How does a small helical protein hold on to a surface where arginines, acidic side chains and hydrophobic patches lie side by side? Every charge it covers gives up water and needs something in return, and every nonpolar group has to fit. That was the problem posed by this site on a GNAT family N-acetyltransferase from Acetobacteraceae. All the structures were models, and the effects on binding are computed estimates that no experiment has checked.

The target sequence was: MGQAEIRFRPATEADFEYILDLSIRTMRAHLERIGRFDPERRRARMRQHLDAGSLHVIAREGATIGCCGLYDRGPHMELHSVFLEPALQGRGLGAEVFAALREAHPGRAWWIEVLKESPARRFWERQGFVLTGDAPFDWILERAPTA

The starting design, a 71-residue minibinder, was: MTEDEKALANLRAMMTEKEREELDGFLKKLSPEDQRELVKFMGDFIWHHPFSGITIEDLYKAFLEMKRKAQ

The two are predicted to dock like this:
Amino acid sequence: MGQAEIRFRPATEADFEYILDLSIRTMRAHLERIGRFDPERRRARMRQHLDAGSLHVIAREGATIGCCGLYDRGPHMELHSVFLEPALQGRGLGAEVFAALREAHPGRAWWIEVLKESPARRFWERQGFVLTGDAPFDWILERAPTA
Amino acid sequence: MTEDEKALANLRAMMTEKEREELDGFLKKLSPEDQRELVKFMGDFIWHHPFSGITIEDLYKAFLEMKRKAQ
């Protein structure tokens, strides 16, 4: 019995403009509304994450569905910048992606920081994350390893 | 390179030139200890939220408020 095949691969230079564009398509309307859209800043931050090797491309059955930031901190896996193609969102895709991440990294604890302005906290809590920290602009959520 | 120097270099690598100029201005106002703390605070936030609308000025102001509340 197989699940729908979701795969992760490290991003390369060839993926840079795609991931940048995806992040913009996801965030632009909000950031323009509050006067905070800054493409030069986004490009600078993106460059550092690509160079650090944290960015990954997400594919389902060979078709690209999004990206994420993933970094092995030793004690836990750190997850950030999860962007899924807007046309594919809904119908539990986020949960499927995180289940695939857990399958790829069995037995690991997880760490994510969520902006307080974002609705994503509830989603991550449904994935078994719990609040462990409170900072000026974000919450820290952690998930214990599963056996 | 010391750990403090690495932290500053990593933070600056995530910034535009304008942001680096702003950062330099913020750092001049702080003690060496507060400089280290600010660099860690900004660096951690920016790394985890590379695409937020939160500016480094927002982060600086929040840092100062955190220090004020801790006194």
């Amino acid at each position: 019995m197989g699940q729908a095949e979701i795969r992760f691969r490290p991003a390369t230079e060839a993926d840079f403009e795609y991931i940048l564009d995806l992040s913009i398509r996801t965030m632009r309307a909000h950031l323009e509304r509050i006067g905070r859209f800054d493409p030069e800043r986004r490009r600078a931050r993106m460059r550092q994450h690509l160079d650090a090797g944290s960015l990954h491309v997400i594919a389902r059955e060979g078709a690209t569905i999004g990206c994420c930031g993933l970094y092995d901190r030793g004690p836990h896996m750190e997850l950030h910048s999860v962007f899924l193609e807007p046309a594919l969102q809904g119908r539990g895709l986020g949960a499927e992606v995180f289940a695939a991440l857990r399958e790829a990294h069995p037995g690991r604890a997880w760490w994510i920081e969520v902006l307080k302005e974002s609705p994503a906290r509830r989603f991550w809590e449904r994935q078994g994350f719990v609040l462990t920290g409170d900072a000026p602009f974000d919450w820290i959520l952690e998930r214990a390893p599963t056996a | 390179m010391t750990e403090d120097e690495k932290a500053l270099a990593n933070l600056r690598a995530m910034m535009t030139e304008k942001e680096r100029e702003e950062l330099d201005g913020f750092l001049k106002k702080l003690s060496p200890e507060d400089q280290r703390e600010l660099v860690k605070f900004m660096g951690d936030f920016i790394w985890h939220h590379p695409f937020s609308g939160i500016t480094i000025e927002d982060l600086y102001k929040a840092f100062l408020e955190m220090k004020r509340k801790a006194q």

Each step mutated the best design so far, the parent sequence, and was compared with it.

The first mutation, G53P, was predicted to improve binding. The binder's loop residue Gly53 had offered only a backbone hydrogen bond to target Arg36. Proline kept that bond and added packing against the target's Leu31, Ile34 and Arg36. Its ring probably supplied nonpolar surface while stiffening the loop. Pro53 was carried forward.

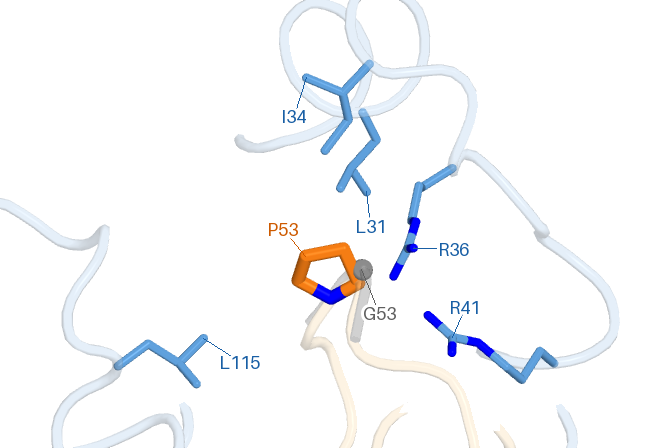
G53P near target Leu31, Ile34 and Arg36, with the old side chain gray, the new one orange and target residues blue. Here and below, any dashes link polar atoms that lie close in one sampled model; the description keeps to bonds found in a majority of the models.

With A13I/E19L/M66L, predicted affinity fell sharply. In the parent sequence, Ala13 touched target Gln48, Glu19 formed a salt bridge with target Arg45, and Met66 lay against target Pro136. The variant could not be placed reliably on the target. Leucine cannot pair with arginine's charge, but any of these mutations could have contributed, and all were dropped.

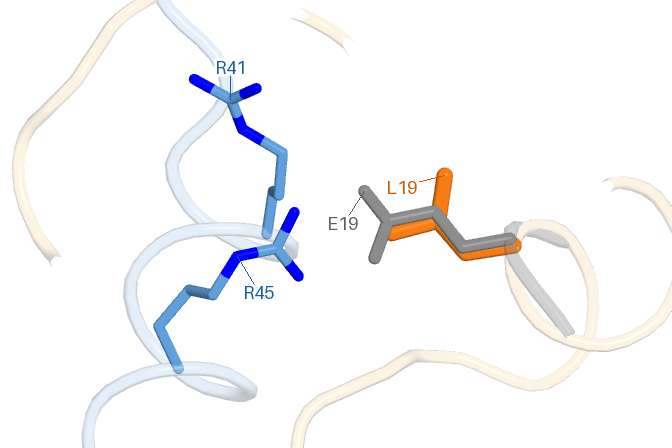
E19L overlaid on the earlier design's pose, beside target Arg41 and Arg45.

M14G ranked far better. Met14, in the binder's first helix, had rested against target Gln48 and made a backbone hydrogen bond with target Arg45. Glycine preserved the bond, while Gln48 gained a backbone hydrogen bond with binder Asn10 and packing from binder Trp47. Removing the side chain may have let the partners settle closer. Gly14 joined the parent sequence.

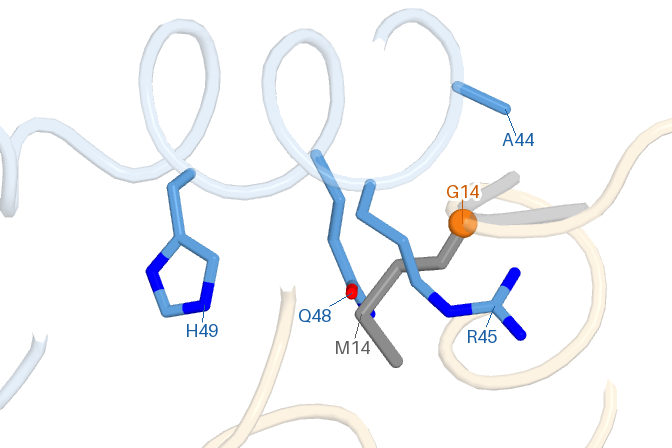
M14G beside target Ala44, Arg45, Gln48 and His49.

Next came M42A/F51D/D58E, and predicted binding was improved. The binder's Phe51 had nestled among target residues including Met27, Met46 and Phe83. Aspartate exchanged much of that packing for a salt bridge with target Arg42, hydrogen bonds to target Ser81 and a backbone hydrogen bond with target Glu113, despite the latter's like charge. Binder Glu58 maintained the salt bridge to target Arg36, and binder position 42 had no stable contact before or after. The new polar network is a plausible explanation, though no mutation was tested alone. All three were kept.

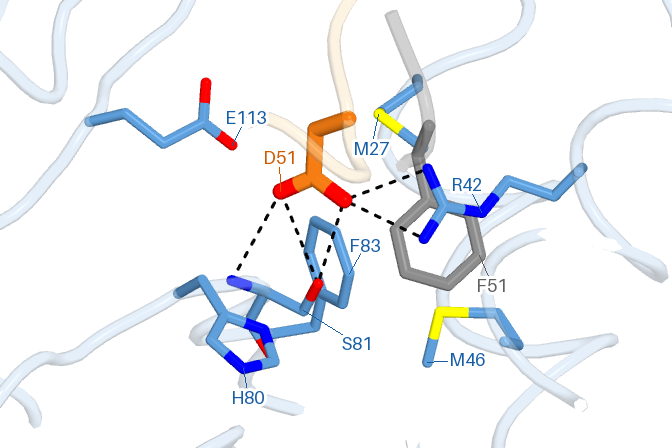
F51D among target Met27, Arg42, Ser81, Phe83 and Glu113.

E19Q was predicted to impair binding severely. Glu19, in the binder's second helix, had been paired with target Arg45, and with glutamine no dependable arrangement of the complex emerged. Since glutamine has nearly the same shape but no charge, the salt bridge itself seemed to matter. Glu19 stayed.

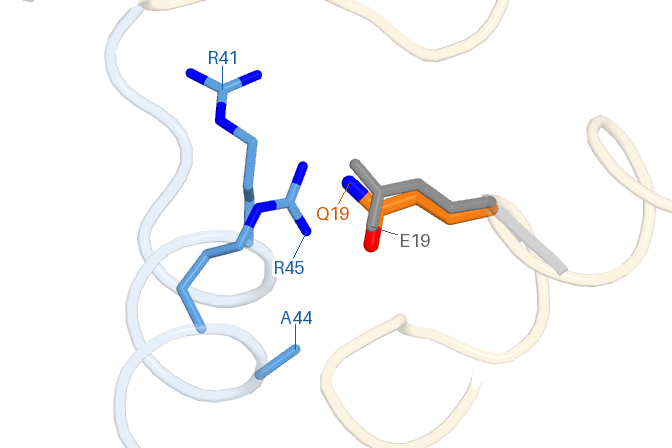
E19Q overlaid on the earlier design's pose, near target Arg41, Ala44 and Arg45.

D51E ranked worse. Glutamate lay against the target's Met27 and Phe83 and made a backbone hydrogen bond with Arg42, but lost aspartate's salt bridge to Arg42 and its hydrogen bonds to Ser81. The extra methylene probably moved the carboxylate out of register with those partners, so the right charge was not enough. Aspartate was retained.

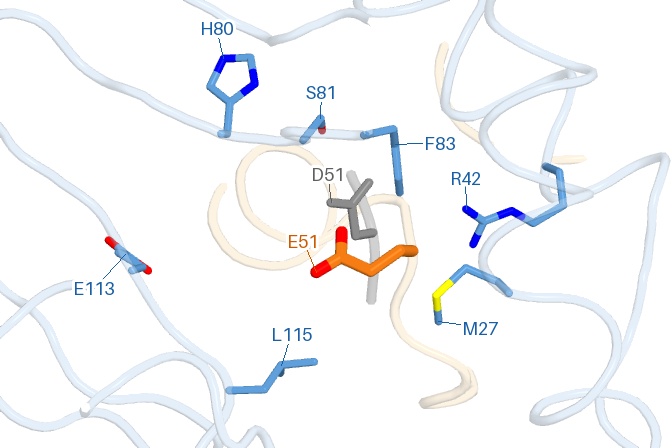
D51E with target Met27, Arg42, Ser81 and Phe83.

For E19D/D51L/E58S, predicted binding was greatly reduced. These binder positions had formed salt bridges with target Arg45, Arg42 and Arg36, respectively. The first acid was shortened and the others removed, and the model found no convincing fit. Weaker charge pairing was a likely cause, though it could not be assigned to one position. The parent sequence stood.

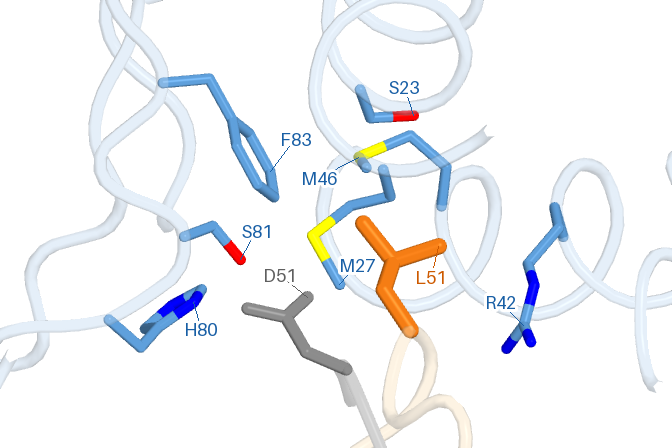
D51L among target Met27, Arg42, Met46, Ser81 and Phe83.

A13L/G14N/E58R also ranked far worse. Binder Ala13 had only grazed target Ala44 and Gln48, Gly14 had bonded through the backbone to target Arg45, and Glu58 had paired with target Arg36. The variant's position on the target was uncertain. Larger residues may have crowded the first helix, or Arg58 may have repelled Arg36. None was kept.

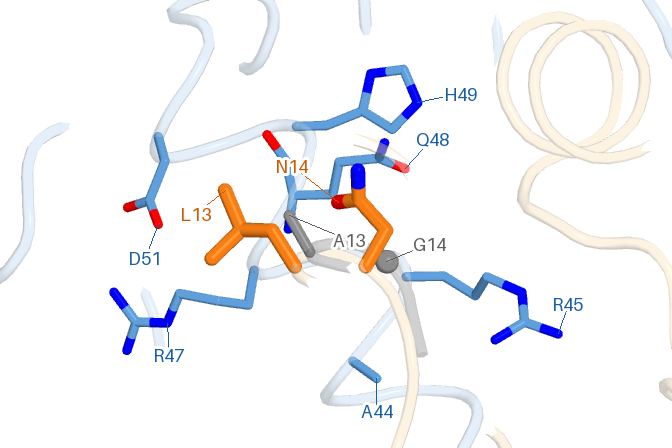
G14N and A13L overlaid on the earlier design's pose, near target Ala44, Arg45 and Gln48.

Predicted affinity dropped steeply with P53M. By now the binder's Pro53 touched the target's Leu31, Arg36 and Phe137, with backbone hydrogen bonds to Arg36 and Arg41. Methionine held on to Leu31 and Arg36 and reached Ile34, but lost Phe137 and the Arg41 bond. Nonpolar surface alone evidently did not suffice, suggesting that proline's ring helped shape the loop. Proline remained.

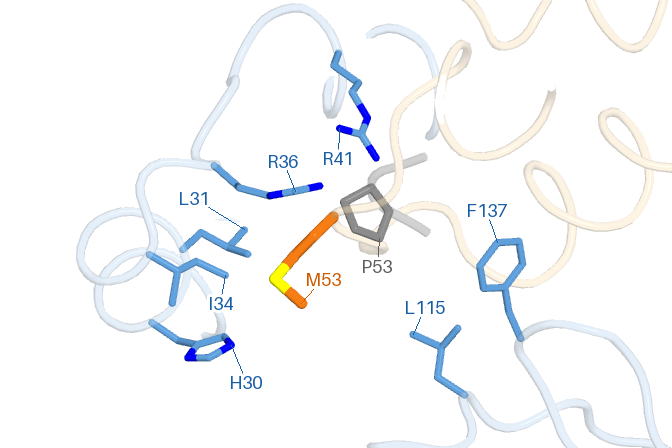
P53M near target Leu31, Ile34, Arg36, Arg41 and Phe137.

E19R was predicted to impair binding heavily. It put a positive charge where the binder's glutamate had paired with target Arg45, and no credible complex was obtained. As with glutamine and leucine, the salt bridge was no longer possible, and here repulsion may have added to the cost. The mutation was discarded.

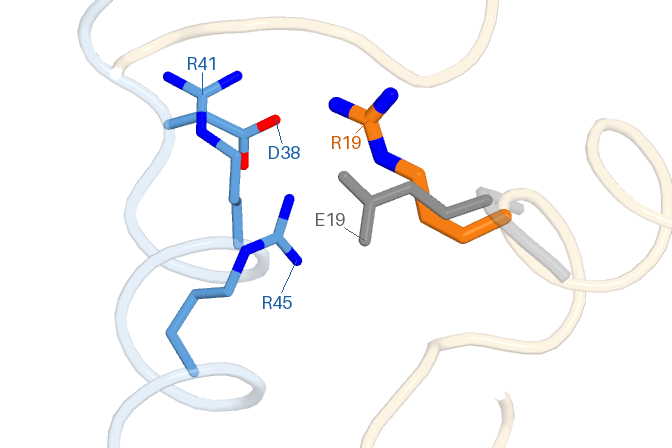
E19R overlaid on the earlier design's pose, near target Asp38, Arg41 and Arg45.

With D51V/S52Y/I54L, predicted affinity fell a long way. In the binder's loop, Asp51 had engaged target Arg42 and Ser81, Ser52 had brushed its neighbors on the target, and Ile54 had rested on target Pro136 and Phe137. The variant had no well-defined placement. Valine could not replace the carboxylate and tyrosine may have been too bulky, but their effects were inseparable from leucine's. The loop was left as before.

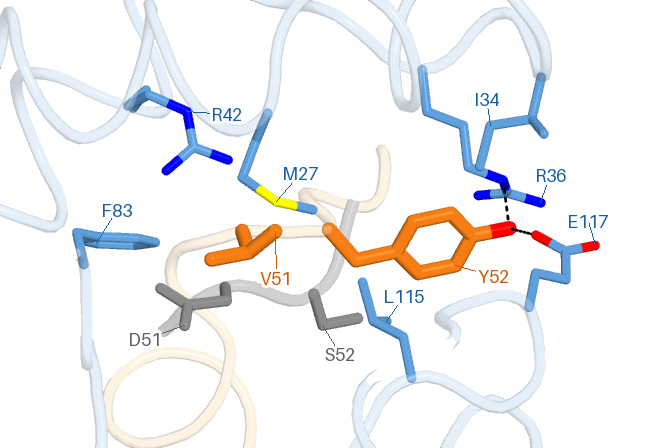
D51V and S52Y near target Met27, Arg36, Arg42, Phe83 and Leu115.

E58S on its own ranked far worse. Glu58, in the binder's fourth helix, had formed a salt bridge with target Arg36, which the short, neutral serine scarcely reached. Both aspartate and glutamate had made this bridge, so negative charge appeared to be what the position needed. Glu58 was kept.

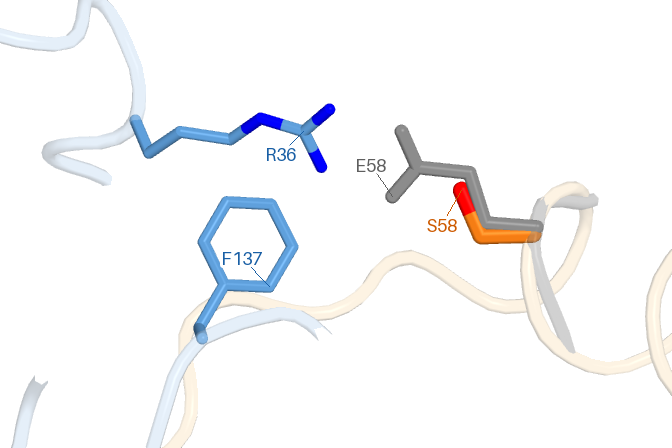
E58S beside target Arg36 and Phe137.

After T55D, predicted binding was much reduced. The binder's Thr55 had made only glancing contact with target Arg36, yet the variant could not be positioned with confidence. An acid near an arginine might have looked attractive, and the contacts did not explain the result. Threonine stayed.

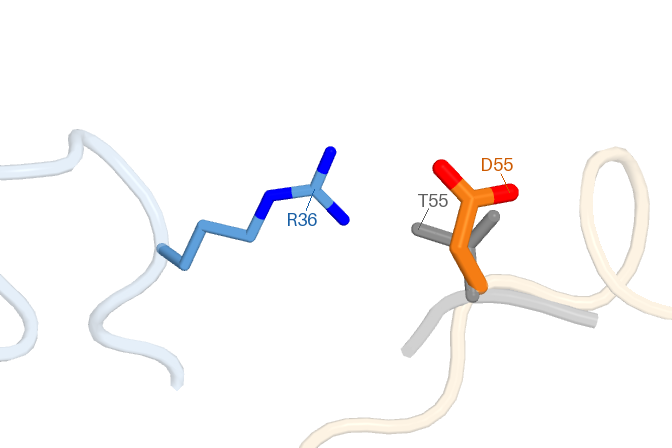
T55D overlaid on the earlier design's pose, beside target Arg36.

The mutation W47R ranked far worse. Trp47, in the binder's third helix, had spread across the target's Gln48, His49, Ala52 and Tyr71, with a backbone hydrogen bond to His49. Arginine gave up those contacts and lay against target Arg73, a like charge. Losing the broad indole surface and adding repulsion probably both hurt, even though binder Glu19 gained a salt bridge to target Arg41. Tryptophan was retained.

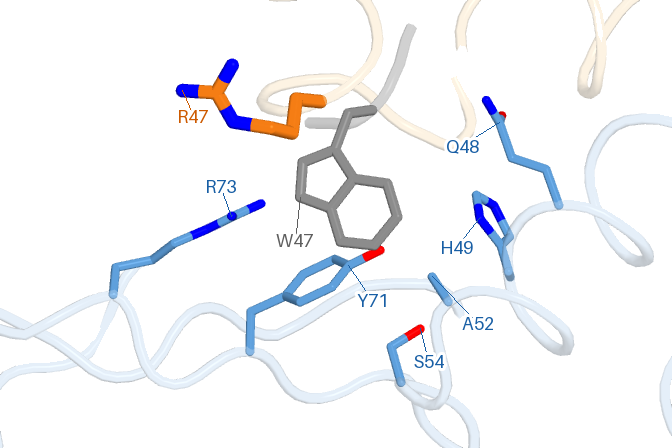
W47R among target Gln48, His49, Ala52, Tyr71 and Arg73.

G14M/H48R/P53S was predicted to impair binding greatly. The binder's His48 had hydrogen-bonded to target Glu78. Arginine formed salt bridges with target Glu78 and Glu113, but sat close to target Arg73. Meanwhile, Met14 again lay against target Gln48, which lost its bond with binder Asn10, and Ser53 lacked proline's contacts with target Leu31 and Phe137. Undoing earlier gains may have outweighed the new bridges, leaving Arg48's own effect unknown. The set was dropped.

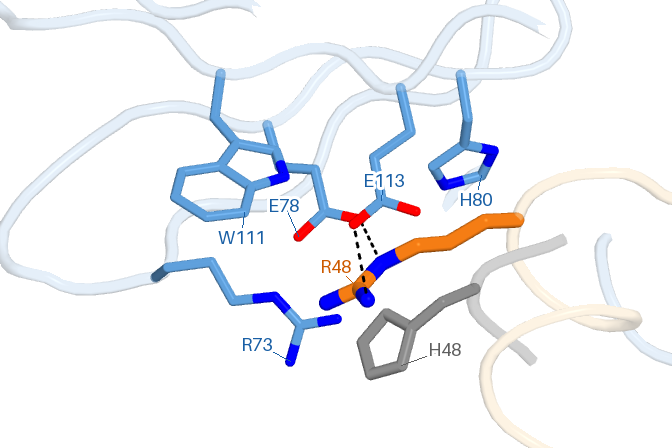
H48R near target Arg73, Glu78 and Glu113.

For H48Y/D51L/S52N, predicted affinity again fell sharply. Binder His48 had bonded to target Glu78, Asp51 had engaged target Arg42 and Ser81, and Ser52 had made only faint contacts. No reliable complex was modeled for the variant. Like the other nonpolar replacements of Asp51, this one came with further mutations, so the missing carboxylate was only a suspect. The parent sequence was unchanged.

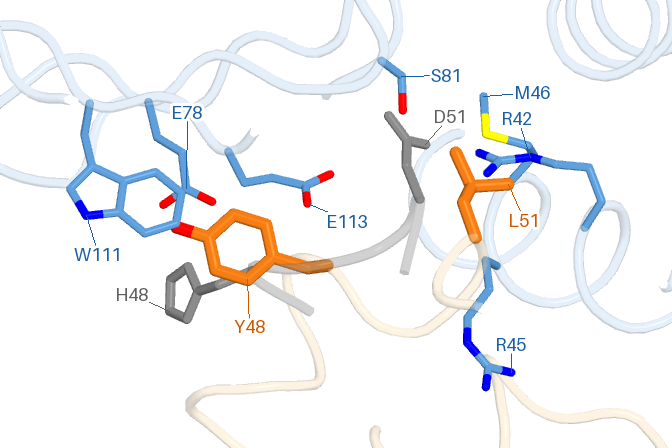
D51L and H48Y overlaid on the earlier design's pose, near target Arg42, Glu78, Ser81 and Glu113.

The best design overall therefore carried M14G/M42A/F51D/G53P/D58E. It ranked far better than the start, and its interface was modeled with confidence.

Its sequence was: MTEDEKALANLRAGMTEKEREELDGFLKKLSPEDQRELVKFAGDFIWHHPDSPITIEELYKAFLEMKRKAQ

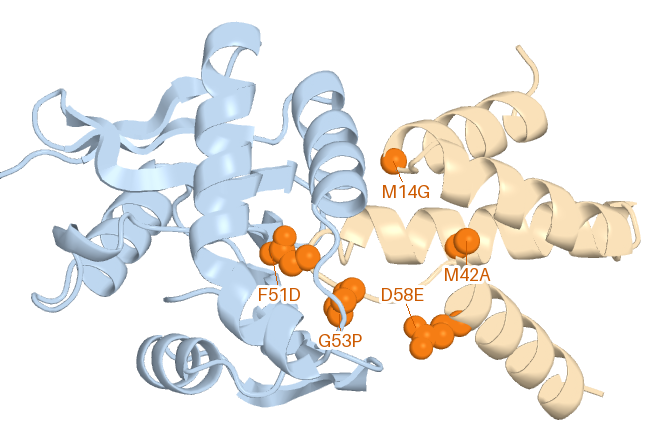
The whole final complex, with the target pale blue, the binder pale orange and side chains that differ from the start as orange spheres.

So what did this target want? The predictions favored acids placed precisely against its arginines: binder Glu19 at Arg45, an acid at binder position 58 facing Arg36, and the short Asp51, rather than glutamate, at Arg42 and Ser81. They favored glycine at binder position 14, leaving room around target Gln48, and proline at 53, by target Leu31 and Phe137. The broad aromatic face of binder Trp47 suited the patch around target His49 and Tyr71. Binder Phe45 and Ile54 covered the target loop around Pro136, and binder His48 and His49 hydrogen-bonded to target Glu78 and Asp138, though none of these was tested alone.

The predictions argued against removing or reversing the binder's paired negative charges, restoring bulk at position 14, giving position 53 a flexible side chain, placing aspartate at 55, or exchanging Trp47 for a positive charge beside target Arg73.